Engineer: The target is a DUF7716 domain-containing protein from Eubacteriales, possibly just one domain of it, and the binder is a nanobody.

Target: MELRKATTLREIFGYIRELYLTSGETAVYLDNGWCVYSADESLGLDSVCYADVYPDIDDDDNEIPSPFVTEHGLCLYATDENIQDTITGCLHQKSNASEEEMLQALEYYIENDTFMVLNP

Starting nanobody: QVQLQESGGGLVQPGGSLRLSCTASESISSRALMGWYRQISGKERELVARISGNGINTDYSDSVKGRFTITRDNTKNTVYLQMNSLKRGDTAVYYCNAWGTGRGRVQDIWGQGTQVTVSS

Here is the predicted structure of the unmutated complex.
């Protein structure tokens, strides 16, 4: 995952799908330590977002974003596990799941803390 | 190590009903997908029904839609399959499945199966 580079959920989903199909589920989770950040509360597939490191946690349990996230006024949209779980869950259920189904599943996962069931 | 145990199989006449249960030996993540599959003699294992972790989102194979209902009780670590209007073509070994990610990364857990026989 390239950090601090303008990207989209479409590109991130495509990257993870390719990694899953070529190298399997284990390889997907080995590329970790990142979150997706955005200036917007909601993301479409082509909205601008960024991957960057997890926030630090201070002694009072406050999250301390990276300098890049702070400077760009970004908010955490999703963790690497949120996205990795979602894409893996989609491809487990439906090998040809679309990016639109993946976005719906990601939003479902974030809201409901569980996998969306896909219809073949 | 989580184990799944199916129960409720048996012999029933066409048009009859059965309720299958599947209980996990220990707590399963509320995120996990659960489902019922069946293996008709001489055929590959096929999806019957799938349910999301919160019990709200479901899918069914076309052959069982309107006749079978999947439900889930996370407080009992149990998933159910209510099978109504049974046909001879529903005769199979029925398997419970749990699939998910989390502490153990990707897990795909199967029960031993329970025989359902629809015969006059």
């Amino acid at each position: 995952m390239e950090l601090r580079k303008a990207t989209t959920l479409r590109e991130i989903f495509g990257y993870i799908r390719e990694l899953y199909l070529t190298s399997g589920e284990t390889a997907v989770y080995l590329d970790n330590g990142w979150c997706v950040y955005s200036a917007d509360e909601s993301l479409g597939l082509d909205s601008v977002c960024y991957a960057d490191v997890y926030p630090d946690i201070d002694d009072d349990d406050n999250e301390i974003p990276s300098p890049f996230v702070t400077e760009h006024g970004l908010c955490l949209y999703a963790t690497d596990e949120n996205i990795q779980d979602t894409i893996t869950g989609c491809l487990h259920q439906k090998s040809n799941a679309s990016e639109e189904e993946m976005l719906q599943a990601l939003e479902y996962y974030i809201e409901n803390d569980t996998f969306m069931v896909l219809n073949p | 190590q989580v184990q799944l145990q199916e129960s409720g199989g048996g012999l029933v006449q066409p048009g009859g009903s059965l309720r299958l249960s599947c209980t996990a030996s220990e707590s399963i993540s509320s995120r996990a997908l659960m489902g019922w599959y069946r293996q008709i003699s001489g055929k590959e294992r096929e999806l019957v029904a799938r349910i999301s972790g919160n019990g709200i989102n479901t899918d069914y194979s076309d052959s069982v839609k309107g006749r079978f209902t999947i439900t889930r009780d996370n407080t009992k670590n149990t998933v159910y399959l209510q099978m109504n209007s049974l046909k001879r073509g529903d005769t199979a070994v029925y398997y419970c499945n749990a699939w998910g990610t989390g502490r153990g990364r990707v897990q795909d857990i199967w029960g031993q199966g329970t025989q359902v026989t629809v015969s006059s």

What is the site like?

Analyst: It combines helical target residues, including Asp85, His92, Gln93, Tyr108 and Tyr109, with a loop from Asp113 to Pro120. Numbering is sequential along each chain, without an antibody scheme. All structures and binding outcomes here are computed predictions, not measurements.

Engineer: In the binder's CDR1, Arg31 forms a salt bridge with the target's Asp113 and touches Tyr109 and Thr114. What does R31H do?

Analyst: Predicted binding is improved, and this becomes the template, the design that further mutations build on. His31 keeps a backbone hydrogen bond to the target's Thr114, bonds to Tyr109 and the Asp113 backbone, and packs against Tyr109 and Phe115. A compact polar ring apparently suits this spot.

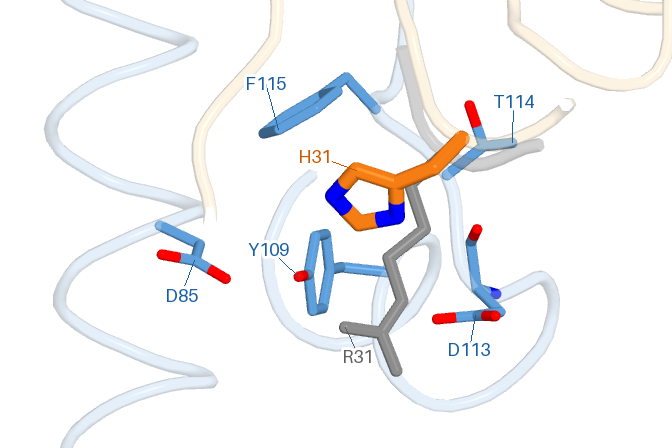
R31H near target Tyr109, Asp113 and Phe115, with the old side chain gray, the new one orange and target residues blue. Only one of the repeated predictions is pictured each time, with dashes for its possible hydrogen bonds; the discussion ignores those that don't recur across predictions.

Engineer: What about H31K+T101G? Besides His31's contacts, this involves CDR3's Thr101, which touches the target's Tyr29, Asp85 and Phe115.

Analyst: The modelled interaction gets weaker. Lys31 forms a salt bridge with the target's Asp113 but leaves both aromatic rings, and Gly101 hardly touches anything. Either loss could be responsible.

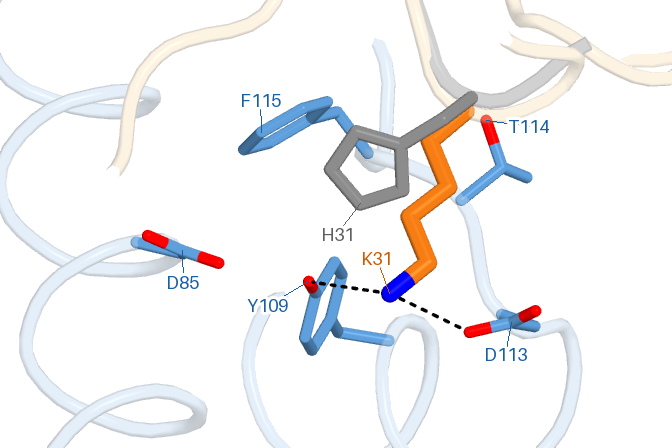
H31K beside target Tyr109, Asp113 and Phe115.

Engineer: And H31Y+R103Y, where CDR3's Arg103 pairs with the target's Glu81?

Analyst: Predicted affinity is lower. Tyr31 still packs on the target's Phe115 but lacks histidine's bonds to Tyr109 and Asp113, while Tyr103 finds no steady partner. Polar contacts vanish at both positions, so they may share the cost.

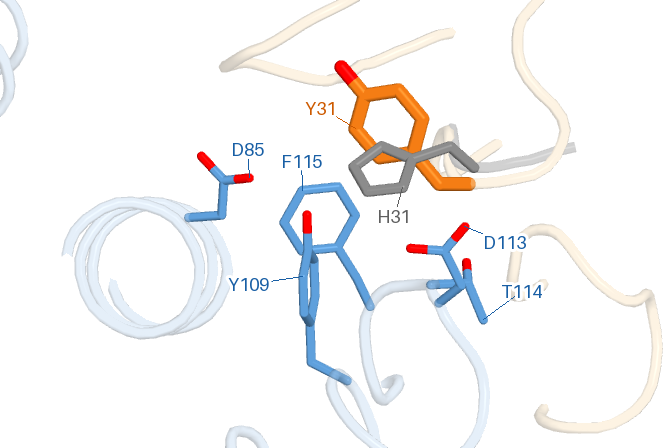
H31Y beside target Tyr109, Asp113 and Phe115.

Engineer: Gly53 in CDR2 makes a backbone hydrogen bond to the target's Thr114. How does G53N fare?

Analyst: It is predicted to be strongly deleterious, and no reliable bound arrangement emerges. Glycine may allow a close approach or backbone shape that a side chain prevents.

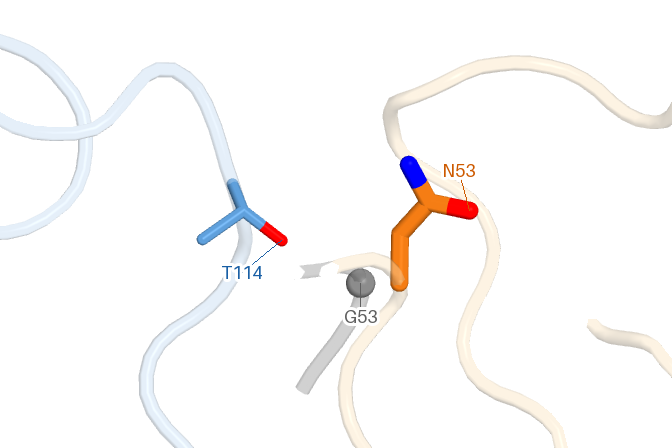
G53N beside target Thr114.

Engineer: H31E+L33V changes His31 along with CDR1's Leu33, which rests on the target's Gln93 and Phe115. What happens?

Analyst: Predicted binding is greatly reduced, with no dependable pose to inspect. Glutamate might be repelled by the target's Asp85 and Asp113, and valine might not reach Phe115, but neither effect is isolated.

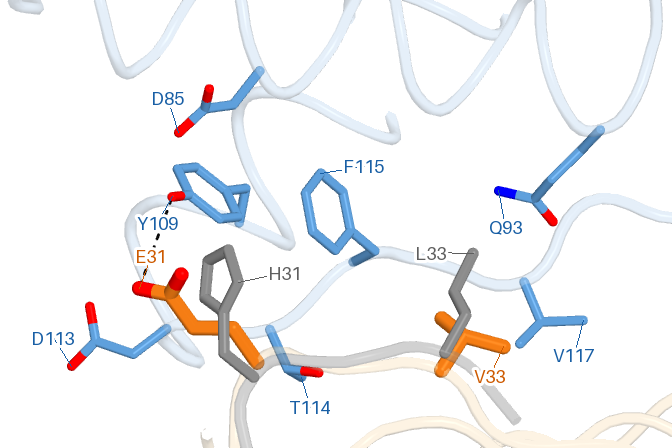
H31E+L33V near target Asp85, Gln93, Asp113 and Phe115.

Engineer: What of S30A+R50Y? Ser30 grazes the target's Thr114, and CDR2's Arg50 lies against Gln93 and Val117.

Analyst: Predicted affinity is lower. Ala30 stays peripheral and Tyr50 keeps both packing partners. Elsewhere, CDR3 gains some polar contacts, but Trp99 loses its bond to the target's His92 and Thr101 loses packing. That rearrangement may be the cost.

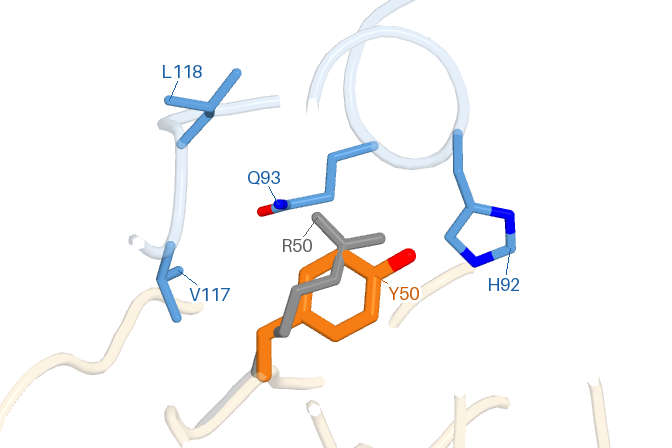
R50Y near target His92, Gln93 and Val117.

Engineer: CDR2's Ser52 lightly touches the target's Tyr108, Thr114, Phe115 and Val117. What does S52R bring?

Analyst: The modelled interaction gets much weaker, and the nanobody cannot be placed with confidence. With so many neighbors around serine, there is probably no room for arginine.

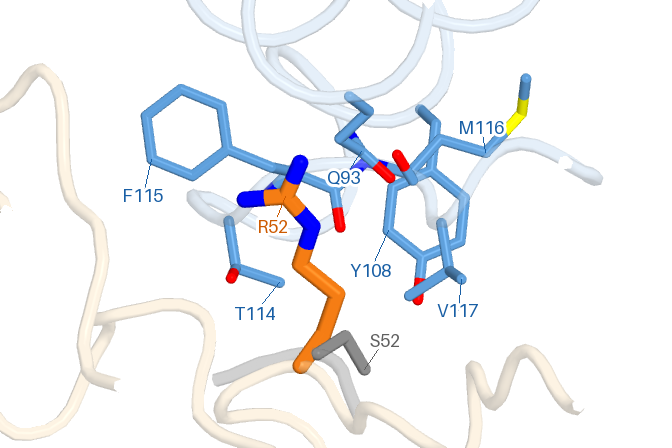
S52R laid onto the template's pose, among target Tyr108, Thr114, Phe115 and Val117.

Engineer: In CDR2, Ile56 has no steady contact and Asp59 packs on the target's Asn119. How about I56G+D59S?

Analyst: Predicted binding is improved, so both mutations enter the template. Ser59 hydrogen-bonds to the target's Asn119, and Gly56 brushes Tyr108. The new bond, less negative charge facing an acidic target, or a more pliable loop could each help.

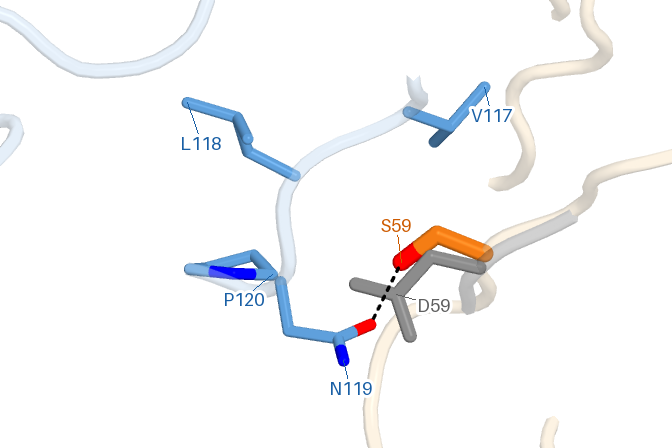
D59S beside target Leu118, Asn119 and Pro120.

Engineer: Then G56A+T101S? Gly56 only skims the target's Tyr108, while Thr101 bonds to Asp85 and packs on it and Phe115.

Analyst: This pair is predicted to be deleterious. Ala56 has no steady contact, and Ser101 bonds to the target's Tyr29 but loses the packing. Threonine's methyl group may matter, as may glycine's flexibility.

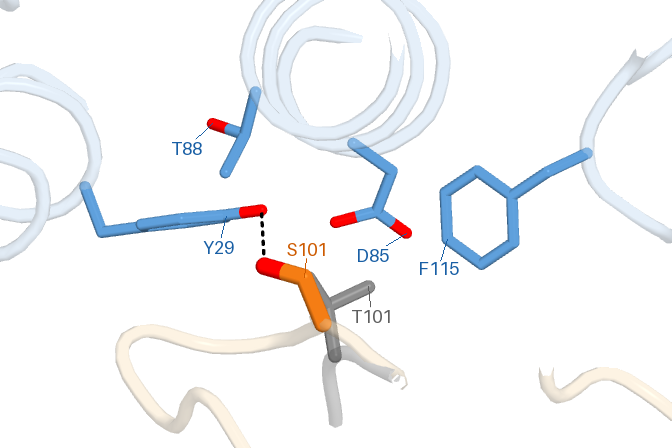
T101S near target Tyr29, Asp85 and Phe115.

Engineer: His31 and Gly53 both make backbone bonds to the target's Thr114. What follows from H31M+G53T?

Analyst: Predicted affinity is far lower, and no credible pose remains. Given G53N, losing glycine could be enough, though methionine also lacks histidine's polar ring.

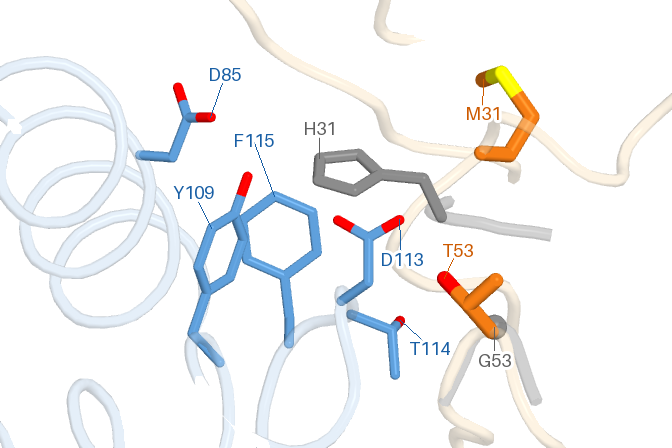
H31M+G53T laid onto the template's pose, near target Asp113, Thr114 and Phe115.

Engineer: And R50Y+V106L? Arg50 contacts the target's Gln93 and Val117, and CDR3's Val106 contacts Glu25.

Analyst: Predicted binding is sharply reduced. Tyr50 keeps the packing and adds a bond to the target's His92, while Leu106 loses touch with Glu25. These contacts don't explain so large a drop.

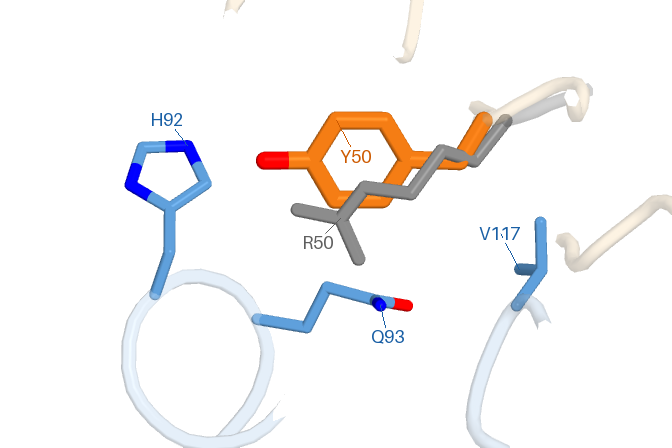
R50Y beside target His92, Gln93 and Val117.

Engineer: What if the binder's Arg50 changes alone, as R50T?

Analyst: The modelled interaction gets much weaker. Thr50 scarcely reaches the target's Gln93 and Val117, and despite new bonds elsewhere, the binder's Trp99 again loses its bond to His92. Arginine's reach seems useful, and since the tyrosine variants keep the packing yet also fall behind, its charge or flexibility may count too.

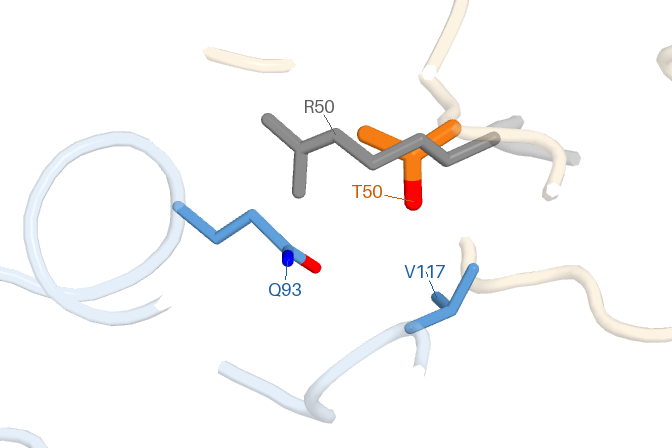
R50T beside target Gln93 and Val117.

Engineer: In CDR3, Gly100 grazes the target's Phe115 and Gly102 has no steady partner. How does G100S+G102R do?

Analyst: Predicted affinity is higher, and both join the template. Arg102 forms a salt bridge with the target's Asp113, while Ser100 still only grazes Phe115. The binder's Ser52, Asn54 and Arg103 also gain contacts with Tyr108, Asn112 and Glu81, respectively. The new charge pair is a plausible cause, though serine could help by stiffening the loop.

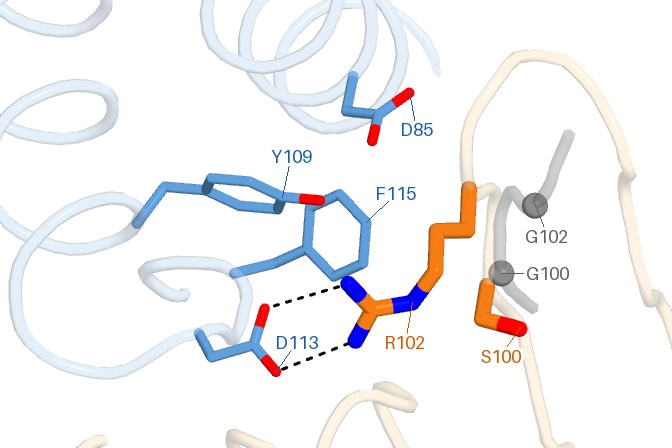
G100S+G102R near target Asp85, Asp113 and Phe115.

Engineer: What about R50N+N57F? Alongside Arg50, CDR2's Asn57 packs on the target's Tyr108 and Val117 and bonds to the Val117 backbone.

Analyst: Predicted binding is reduced. Asn50 no longer reaches the target's Gln93, and Phe57 gains packing on Met116 but cannot make the hydrogen bond. The binder's Leu33 also slips off Phe115. Either mutation could account for the decline.

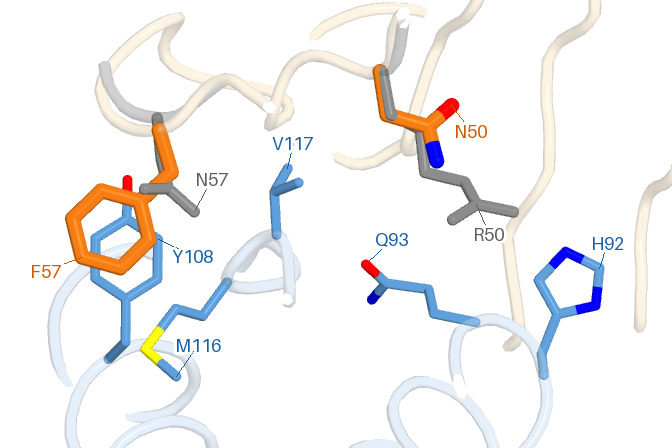
R50N+N57F near target Gln93, Tyr108, Met116 and Val117.

Engineer: His31 now packs on the target's Tyr109 and Phe115 and bonds to the loop. What does reverting it with H31R do?

Analyst: The reversal is predicted to be deleterious. Arg31 makes salt bridges with the target's Asp85 and Asp113, yet gives up Phe115 and the bond to the Asp113 backbone. Histidine's fit appears to be worth more than charge here.

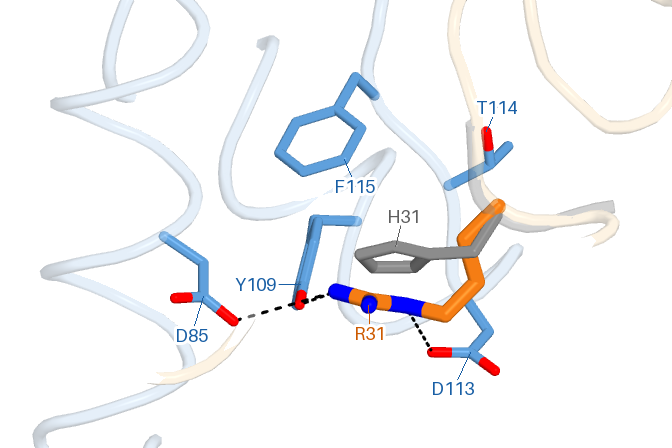
H31R near target Asp85, Asp113 and Phe115.

Engineer: The binder's Val106 now only brushes the target's Glu25. And V106N?

Analyst: Predicted binding is essentially unchanged, so the template keeps valine. Asn106 bonds to the target's Glu25, with small shifts elsewhere. A bond at the rim may merely replace one to water.

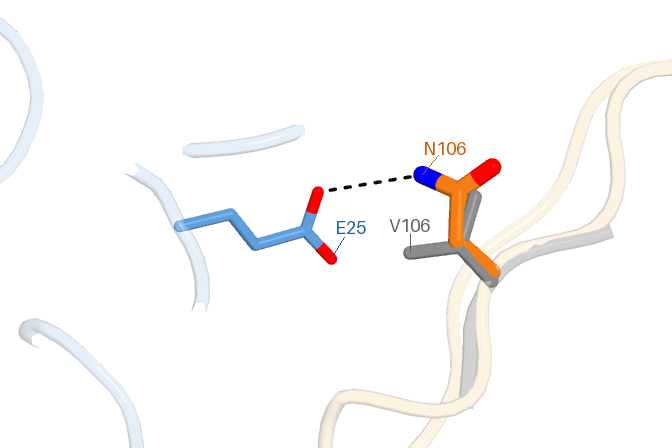
V106N beside target Glu25.

Engineer: How does S30Y+N57Y fare? Ser30 makes a backbone bond to the target's Thr114, and Asn57 holds the Val117 backbone.

Analyst: The modelled interaction gets weaker. Tyr30 keeps its bond. Tyr57, like phenylalanine, adds packing on the target's Met116 but loses the Val117 bond. That recurring loss suggests asparagine matters, though it never changes alone.

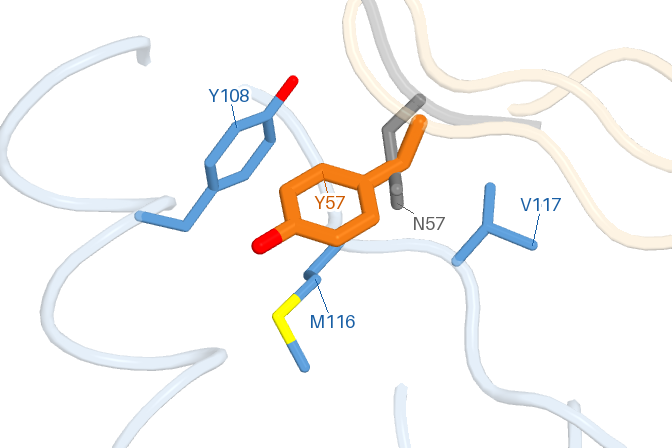
N57Y near target Tyr108, Met116 and Val117.

Engineer: Which design is best overall?

Analyst: The one carrying R31H+I56G+D59S+G100S+G102R. Its predicted binding is greatly improved over the start, and its modelled interface is confident.

Final nanobody: QVQLQESGGGLVQPGGSLRLSCTASESISSHALMGWYRQISGKERELVARISGNGGNTSYSDSVKGRFTITRDNTKNTVYLQMNSLKRGDTAVYYCNAWSTRRGRVQDIWGQGTQVTVSS

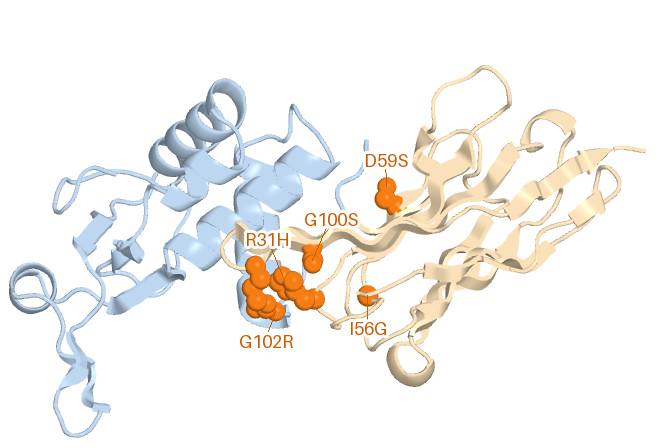
The final complex, with the target pale blue, the binder pale orange and side chains that differ from the start as orange spheres.

Engineer: So what does this target want from a binder?

Analyst: The predictions favor hydrogen bonds along its loop and packing around its Phe115. On the binder, that means histidine's polar ring at 31, the long arginine at 50, a small residue at 52 and glycine at 53. Leu33, Trp99 and Thr101 pack on the target's Phe115, though tryptophan is never varied.

With less certainty, because they change in pairs, the predictions favor Gly56 and Ser100, small polar side chains at 57 and 59 for the target's Val117 backbone and Asn119, and arginines at 102 and 103 for its Asp113 and Glu81. They disfavor bulk at binder positions 52 and 53, replacing Arg50, and trading existing hydrogen bonds for larger aromatic rings.